Nanobody variants against a Bacillales beta/gamma crystallin protein

The target was a beta/gamma crystallin 'Greek key' domain-containing protein from Bacillales, or possibly one domain of it.

Target sequence: MIYNHLGYDLDVRASVNTFYEHINGDGHKYTLLSGESQEYVGDWWNDRISSVRVGPKTLVILFEHRGFKGRIKYLENLGDTPQLFNIHQGWSNDKISSIVTYRLC

Starting nanobody: DVQLVESGGGLVQAGGSLRLSCAASGFTFIVLLEYWGRQAPGKGREWVSGINLKGTHTAYAKSVKGRFTISRDNAKNTLYLQMNNLKPEDTALYYCARIYRRGGLEAYWGQGTQVTVSS

This is the structural model for those sequences.
Amino acid sequence: MIYNHLGYDLDVRASVNTFYEHINGDGHKYTLLSGESQEYVGDWWNDRISSVRVGPKTLVILFEHRGFKGRIKYLENLGDTPQLFNIHQGWSNDKISSIVTYRLC
Amino acid sequence: DVQLVESGGGLVQAGGSLRLSCAASGFTFIVLLEYWGRQAPGKGREWVSGINLKGTHTAYAKSVKGRFTISRDNAKNTLYLQMNNLKPEDTALYYCARIYRRGGLEAYWGQGTQVTVSS
Repeated sequence: MIYNHLGYDLDVRASVNTFYEHINGDGHKYTLLSGESQEYVGDWWNDRISSVRVGPKTLVILFEHRGFKGRIKYLENLGDTPQLFNIHQGWSNDKISSIVTYRLC
Repeated sequence: DVQLVESGGGLVQAGGSLRLSCAASGFTFIVLLEYWGRQAPGKGREWVSGINLKGTHTAYAKSVKGRFTISRDNAKNTLYLQMNNLKPEDTALYYCARIYRRGGLEAYWGQGTQVTVSS
């Protein structure tokens, strides 16, 4: 149930998370709502995600292998506005193949 | 320091059920979420299911969705995993974990409880 801001409660607690091909929110993109997950990001997106704009009050967990396996990277946004994370650093030659997102509130 | 202790594992026939518990004790930290993982013999760790601290949002691996239910009791500081319709491929050491903020993000794991599903 979604209300506009004209004095009705917004009963939408899902935040939008955006996954980008290039750093700094550049290139092709797709979205997941907080609470959604992907056991495999797909053949095109595998090896391609380089930045993530994490929506408000959301934890994004990035997994090296499909099926939520391998090394893990956590991206936390406790704030009220989306926050961009560049993920091209960290694991040497690491790839993101699966994703879980959680609402924190 | 946080201590996580799993219990409720055992030997069960395929199609059976088990309920795992994970009791947490120690200093109060800002906890972001908890999850269950498992590790079968000779295989890497697999994330199974997670829940935010408030219990309002859950997630499941596809291999267990519809069969496993994660929950928590905030008053007892205990995480649960109800496992129904168990299959031999669910055989693994099951462990719980907490993700919390301590400078950076940290995950802590318990020792695990063995679940063995006979065919």

Every structure and effect on binding here is a computed prediction, presumably a reasonable guess, and none was measured.

Mutant 1. The starting nanobody, as the first template, received T56W and L105Y. T56 in CDR2 had grazed target C105, and L105 in CDR3 had rested against target Y74 and E76. The pair was predicted to weaken binding greatly and was dropped. No reliable bound structure emerged. Two aromatic rings may have been too bulky, but neither swap could be blamed individually.

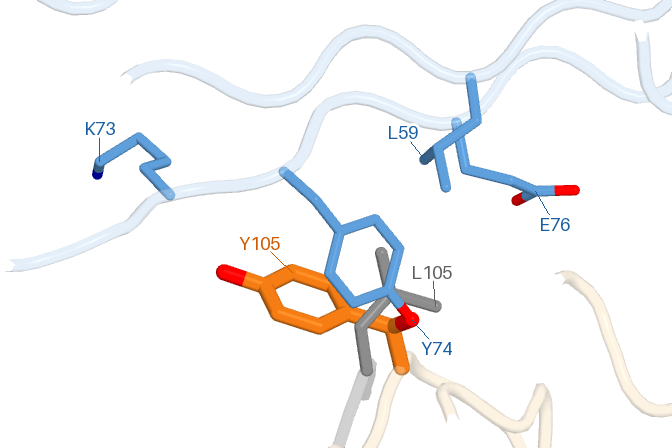
L105Y near target L59, K73, Y74 and E76, with the old side chain gray, the new one orange and target residues blue. The close-ups each come from a single predicted structure, whose polar contacts are dashed; only those that persist from model to model count as bonds in the text.

Mutant 2. R101Q replaced a CDR3 arginine that had formed a salt bridge with target E76 and leaned on target L78. The swap was computed to be strongly unfavorable, and the nanobody could not be placed with confidence. Glutamine can donate hydrogen bonds but is shorter and neutral, so loss of the charge pair was the likely cause.

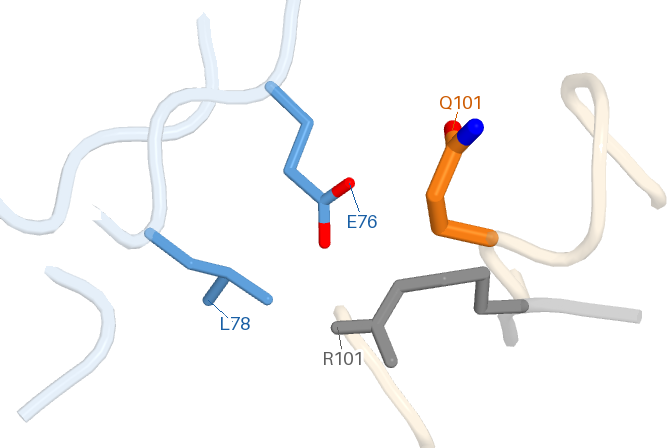
R101Q, overlaid on the template's pose, beside target E76 and L78.

Mutant 3. A59I enlarged a CDR2 residue that had touched target Y102. Predicted binding was essentially unchanged, and the template kept its alanine. The isoleucine reached target V100 as well as Y102. There was apparently room for a branched hydrophobic side chain, although the added contact brought no clear benefit.

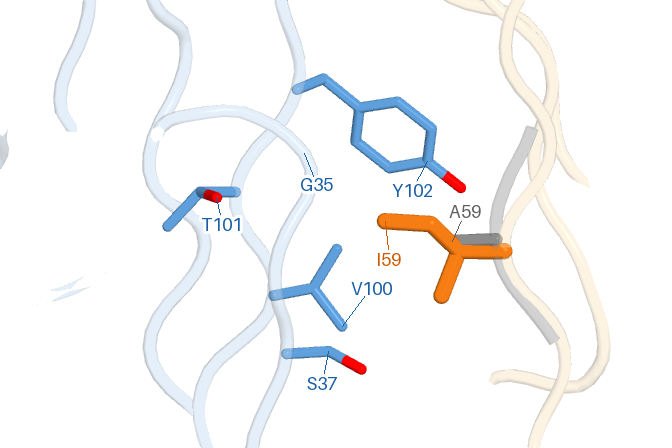
A59I with target G35, S37, V100, T101 and Y102.

Mutant 4. L33D put an acid in CDR1, where leucine had nestled against target L59 and Y102. This mutant was predicted to bind far more weakly than the template. Its contacts could not be assigned reliably. A carboxylate is costly to strip of water, and this largely nonpolar patch probably offered nothing in return.

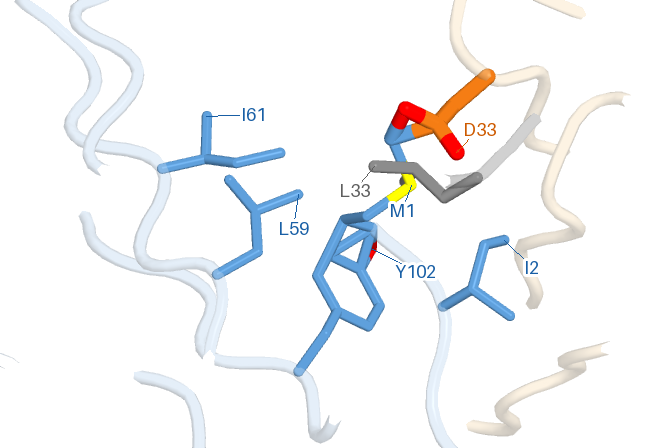
L33D among target M1, I2, L59, I61 and Y102.

Mutant 5. I99L and A107Y were made together in CDR3. Binder I99 had lain against target Y74, which A107 had only brushed. By the score, the mutant was inferior to the template, and its position on the target was uncertain. Altered branching at 99 or the new ring at 107 might have disturbed the fit around Y74; the two effects were not separated.

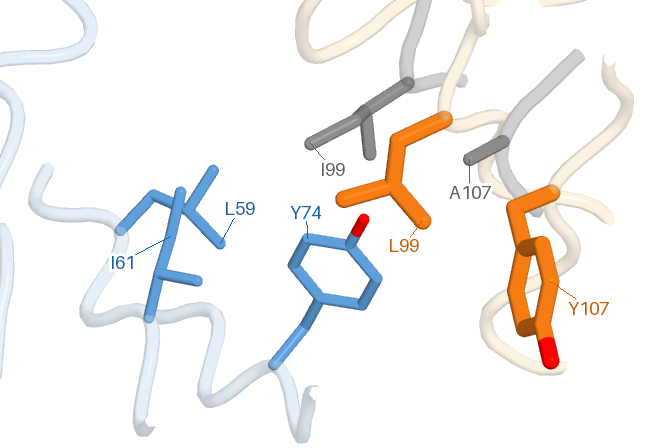
I99L and A107Y with target L59, I61 and Y74.

Mutant 6. L33K placed a positive charge at the CDR1 position that had contacted target L59 and Y102. A large loss of binding was predicted, with no dependable model of the complex. Since aspartate had fared similarly, the patch seemed to want a hydrophobic partner and to reject charge of either sign.

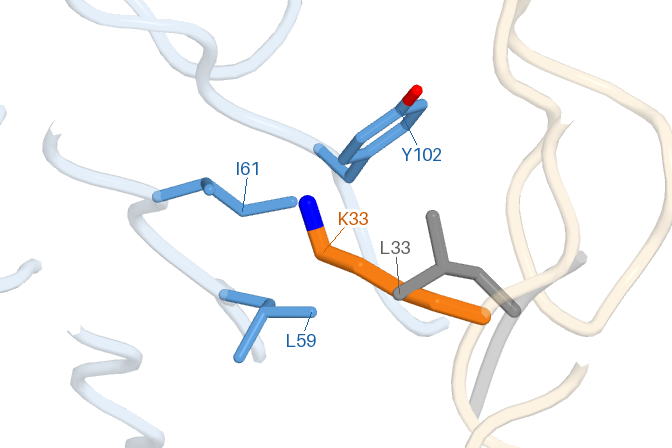
L33K, superposed on the template's pose, near target L59, I61 and Y102.

Mutant 7. R101Y substituted an aromatic ring for the CDR3 arginine that had paired with target E76 and touched L78. It was predicted to weaken binding sharply, and no convincing arrangement on the target was found. Tyrosine could in principle cover a leucine but cannot form a salt bridge, which again suggested that the charge mattered.

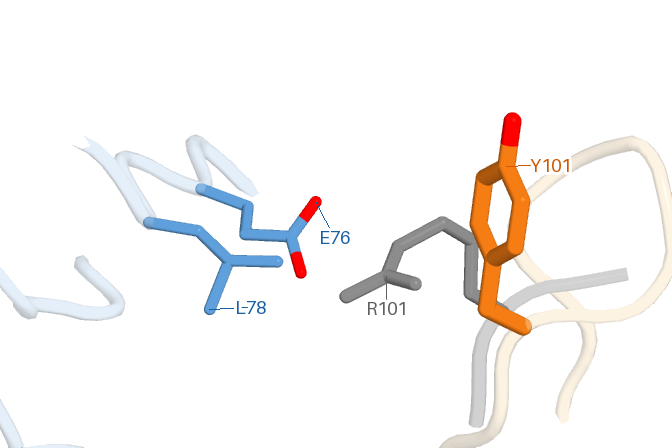
R101Y, laid over the template's pose, with target E76 and L78.

Mutant 8. L32Y changed a CDR1 leucine that had sat against target E76. The computed effect was unfavorable, and leucine stayed. The bound geometry was too uncertain to show new contacts. One possibility was that the larger, rigid ring crowded the area where E76 met binder R101.

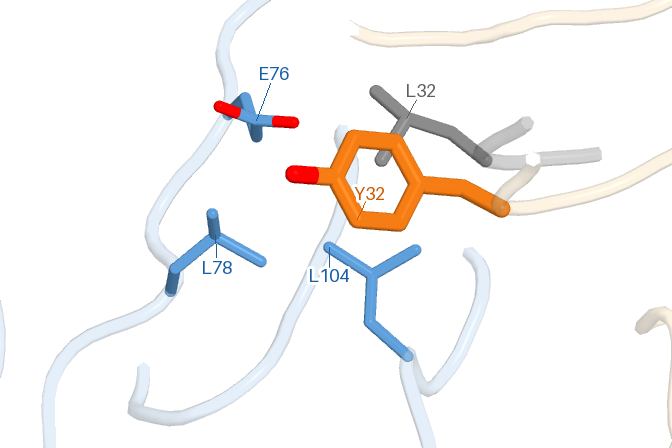
L32Y beside target E76, L78 and L104.

Mutant 9. L33I in CDR1 was combined with T56N in CDR2. The leucine had contacted target L59 and Y102, while the threonine had skimmed target C105. The mutant was about level with the template by the score and was not adopted. Both new residues kept those contacts, though binder A59 no longer rested on target Y102. Position 33 appeared to tolerate a different shape when it stayed aliphatic.

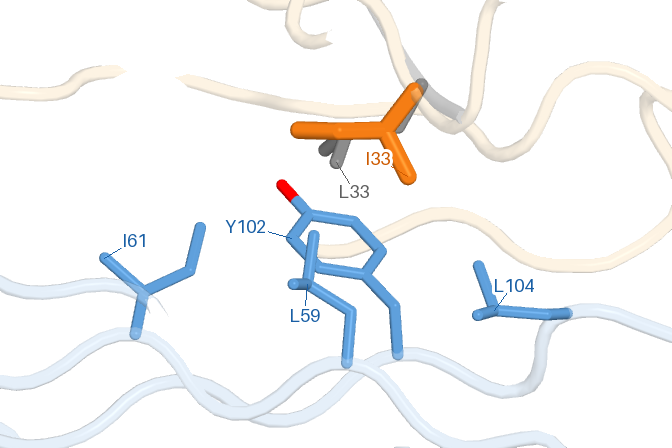
L33I with target L59, I61, Y102 and L104.

Mutant 10. H57S and R101N shortened two side chains. H57 in CDR2 had made marginal contact with target R103, and R101 in CDR3 had engaged target E76 and L78. The mutant was predicted to bind more weakly and gave no trustworthy complex. A missing salt bridge would fit the other swaps at 101, but the share due to H57S was unknown, as was the reason for the milder drop.

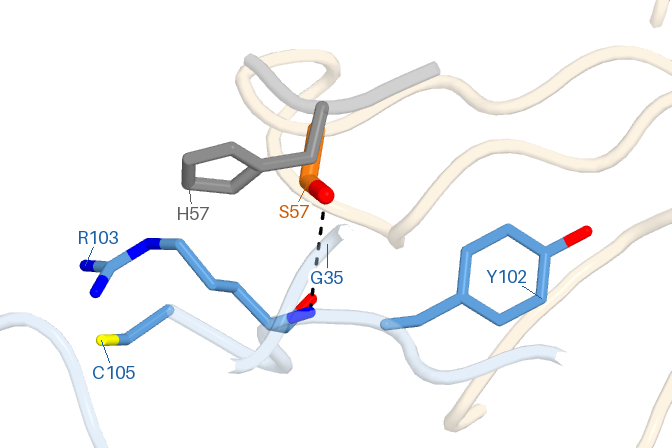
H57S near target G35, Y102, R103 and C105.

Mutant 11. A59P introduced proline where the CDR2 alanine had met target Y102. The swap was computed to be unfavorable, and the nanobody's placement was left in doubt. Because the larger isoleucine had been tolerated, size was an unlikely explanation. Proline lacks an amide hydrogen and restricts the backbone, which may have distorted this stretch of CDR2.

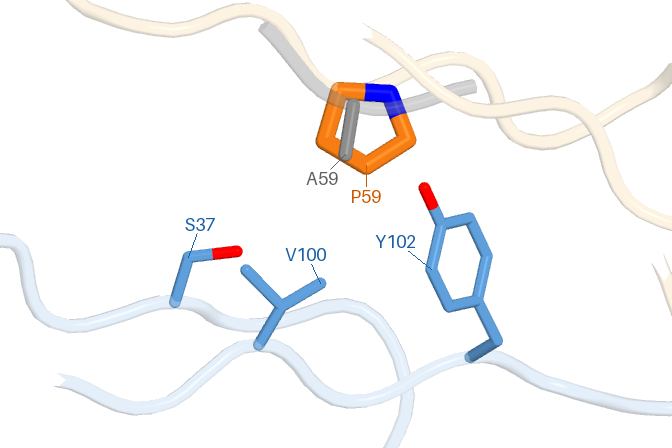
A59P with target S37, V100 and Y102.

Mutant 12. L33V was paired with A59I. L33 in CDR1 had touched target L59 and Y102, and A59 in CDR2 had touched that same tyrosine. Together the swaps were predicted to strengthen binding, and this mutant became the template. V33 and I59 retained those partners, while a hydrogen bond from the backbone of binder G50 to Y102 disappeared. Trimming one side chain and enlarging the other may have improved the fit around the ring. A59I alone had been neutral, so the gain probably came from L33V or from the combination.

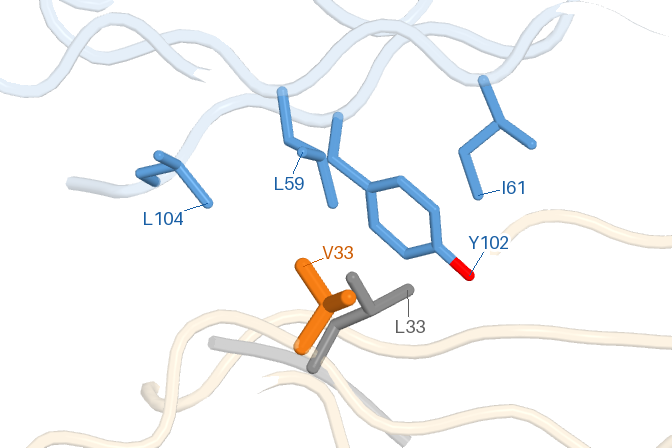
L33V among target L59, I61, Y102 and L104.

Mutant 13. L105T put a smaller, more polar residue in CDR3, where leucine had lain across target Y74 and E76. The mutant was superior by the score and was carried forward as the template. T105 kept only the Y74 contact. Elsewhere, the backbone of binder E34 gained a hydrogen bond to target Y102, and binder Y35 lost one to target Y74. This trade did not clearly explain the gain, though less nonpolar bulk beside the charged E76 may have helped.

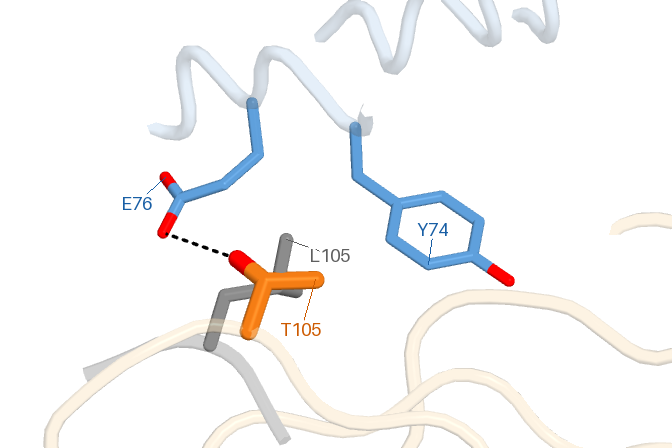
L105T beside target Y74 and E76.

Mutant 14. E34D shortened the CDR1 residue whose backbone had hydrogen-bonded to target Y102. Weaker binding was predicted, so glutamate was retained. D34 had no persistent contact with the target. Binder W47 exchanged a hydrogen bond to Y102 for a packing contact, while binder Y35 and the G50 backbone regained their bonds to target Y74 and Y102, respectively. With the charge unchanged, side-chain length seemed to matter, perhaps by positioning the backbone.

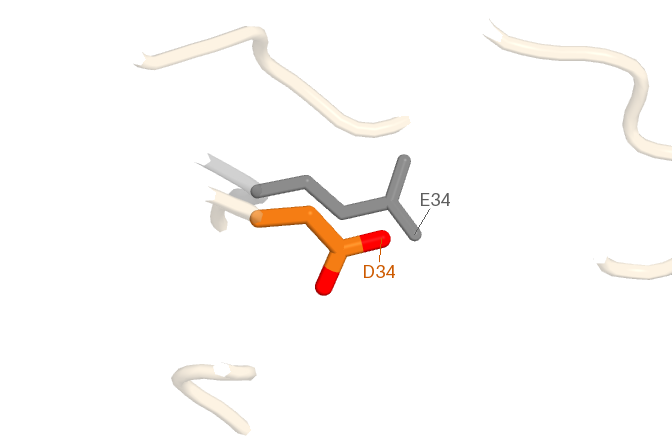
E34D, with no target residue near enough to be drawn.

Mutant 15. G50F added a phenyl ring at a CDR2 glycine that had only just reached target Y102. This was computed to be highly unfavorable, and no credible binding mode remained. Glycine probably left space for the target tyrosine to approach the nanobody, and phenylalanine would have filled it.

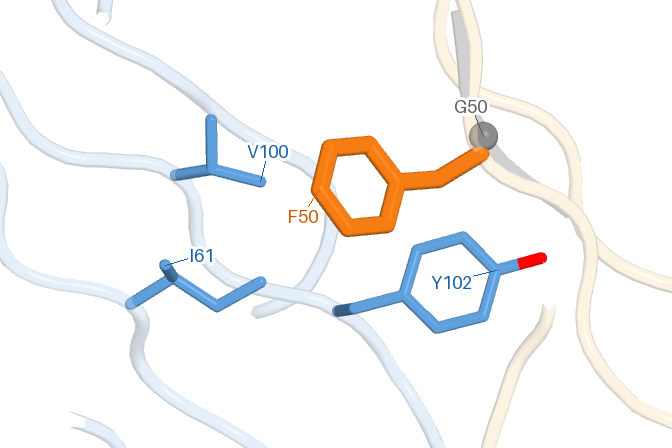
G50F near target I61, V100 and Y102.

Mutant 16. E34K reversed the charge of the CDR1 glutamate that had bonded through its main chain to target Y102. The mutant was predicted to bind much more weakly. K34 made no lasting target contact, and binder W47 lost its hydrogen bond to Y102, although both W47 and binder H57 now pressed against that residue. As with E34D, added packing apparently failed to make up for disrupted hydrogen bonding.

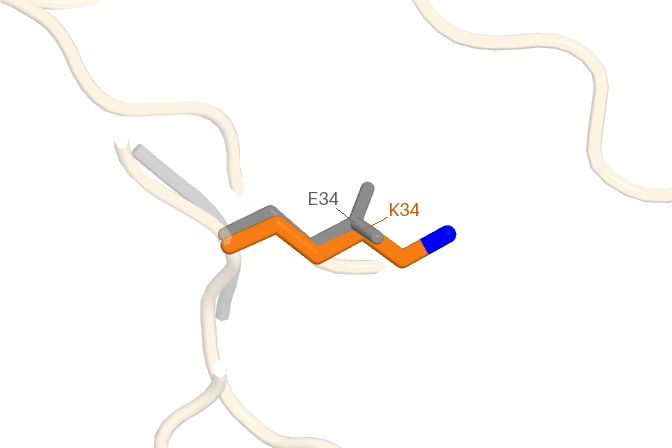
E34K, with no target residue within drawing distance.

Mutant 17. E34R placed arginine at the same CDR1 site, where the template's backbone had bonded to target Y102. The result was far inferior by the score, and the complex was too uncertain to interpret. Both basic residues had done worse than aspartate, suggesting that negative charge helped here, possibly by organizing the nanobody's own loops.

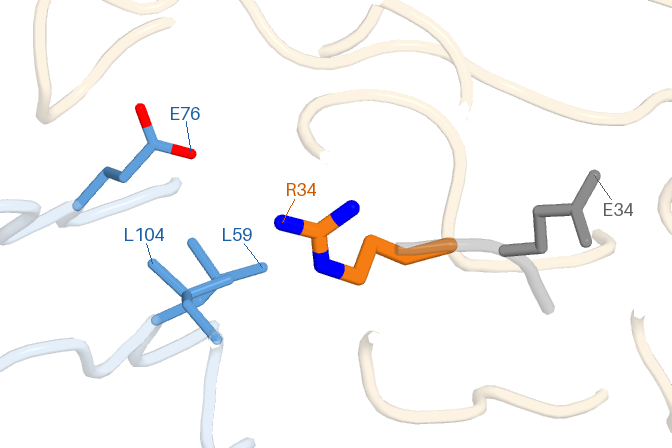
E34R with target L59, E76 and L104.

Mutant 18. G50H and I59Y brought two rings into CDR2. The glycine had lightly touched target Y102, and the isoleucine had rested on it. The pair was predicted to weaken binding severely, leaving no well-defined placement. Crowding around Y102 was plausible. Given the result for G50F, histidine alone might have sufficed, so I59Y could not be judged separately.

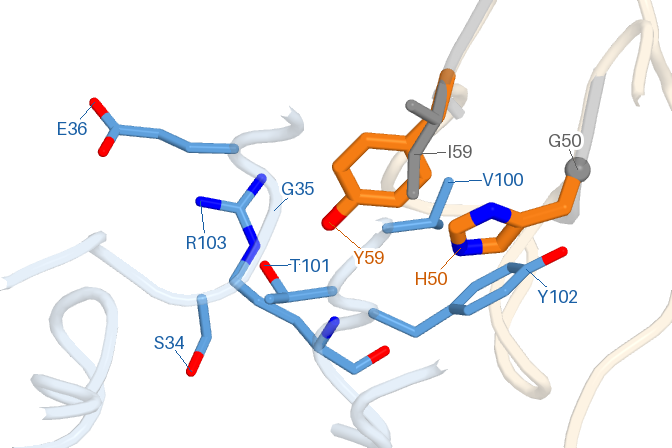
G50H and I59Y, overlaid on the template's pose, near target residues including G35, V100, Y102 and R103.

Mutant 19. I99V removed one carbon from a CDR3 residue that, in the current template, had contacted target L59 and Y74. The mutant was predicted to bind more tightly and became the template. V99 kept both contacts, and binder Y35 recovered its hydrogen bond to Y74. Valine preserved the beta branch with less bulk, which may have let the two tyrosines align.

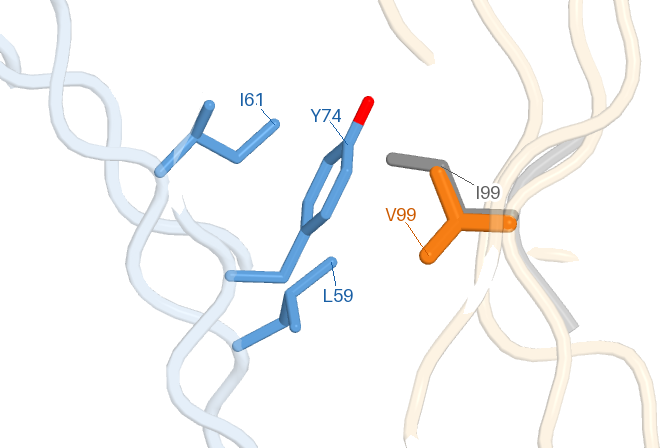
I99V beside target L59, I61 and Y74.

The best design overall was mutant 19, carrying L33V, A59I, I99V and L105T. It was far superior to the starting nanobody by the score, and its interface was modelled with confidence.

Final sequence: DVQLVESGGGLVQAGGSLRLSCAASGFTFIVLVEYWGRQAPGKGREWVSGINLKGTHTIYAKSVKGRFTISRDNAKNTLYLQMNNLKPEDTALYYCARVYRRGGTEAYWGQGTQVTVSS

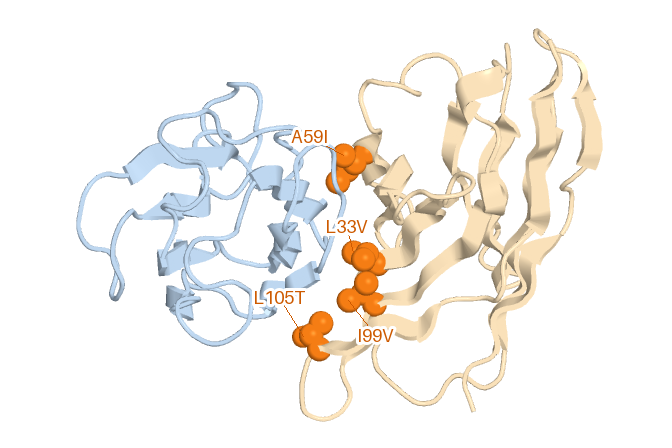
The final complex, with the target pale blue, the binder pale orange and side chains that differ from the start as orange spheres.

The predictions favored compact side chains over the target's strand residues L59, Y74 and Y102. Binder V33, V99 and T105 covered this surface, each beta-branched and smaller than the residue it replaced, while I59 rested on Y102 and A107 on Y74. The target tyrosines also took hydrogen bonds: Y102 with binder W47 and the E34 backbone, and Y74 with binder Y35. Nearby, target E76 and L78 were best served by leucine at binder position 32 and a salt-bridging arginine at 101.

Other contacts came from positions that were never varied, so their preferences remained untested. In the binder's framework, W47 lay against target F63, F68 and V100 and shared a main-chain hydrogen bond with F68. Binder E46, A61 and K62 met target K69, F68 and E39, respectively, and binder N52 bonded to the backbone of target R103. Binder T56 and H57, varied only in pairs, ended with hydrogen bonds to target C105 and R103.

The predictions disfavored charge at binder position 33, loss of arginine at 101, a shorter or basic replacement for E34, tyrosine at 32, proline at 59 and a ring in place of G50. They favored a binder that fitted closely around the two target tyrosines with modest side chains, kept its hydrogen bonds to them and offered a positive charge to target E76.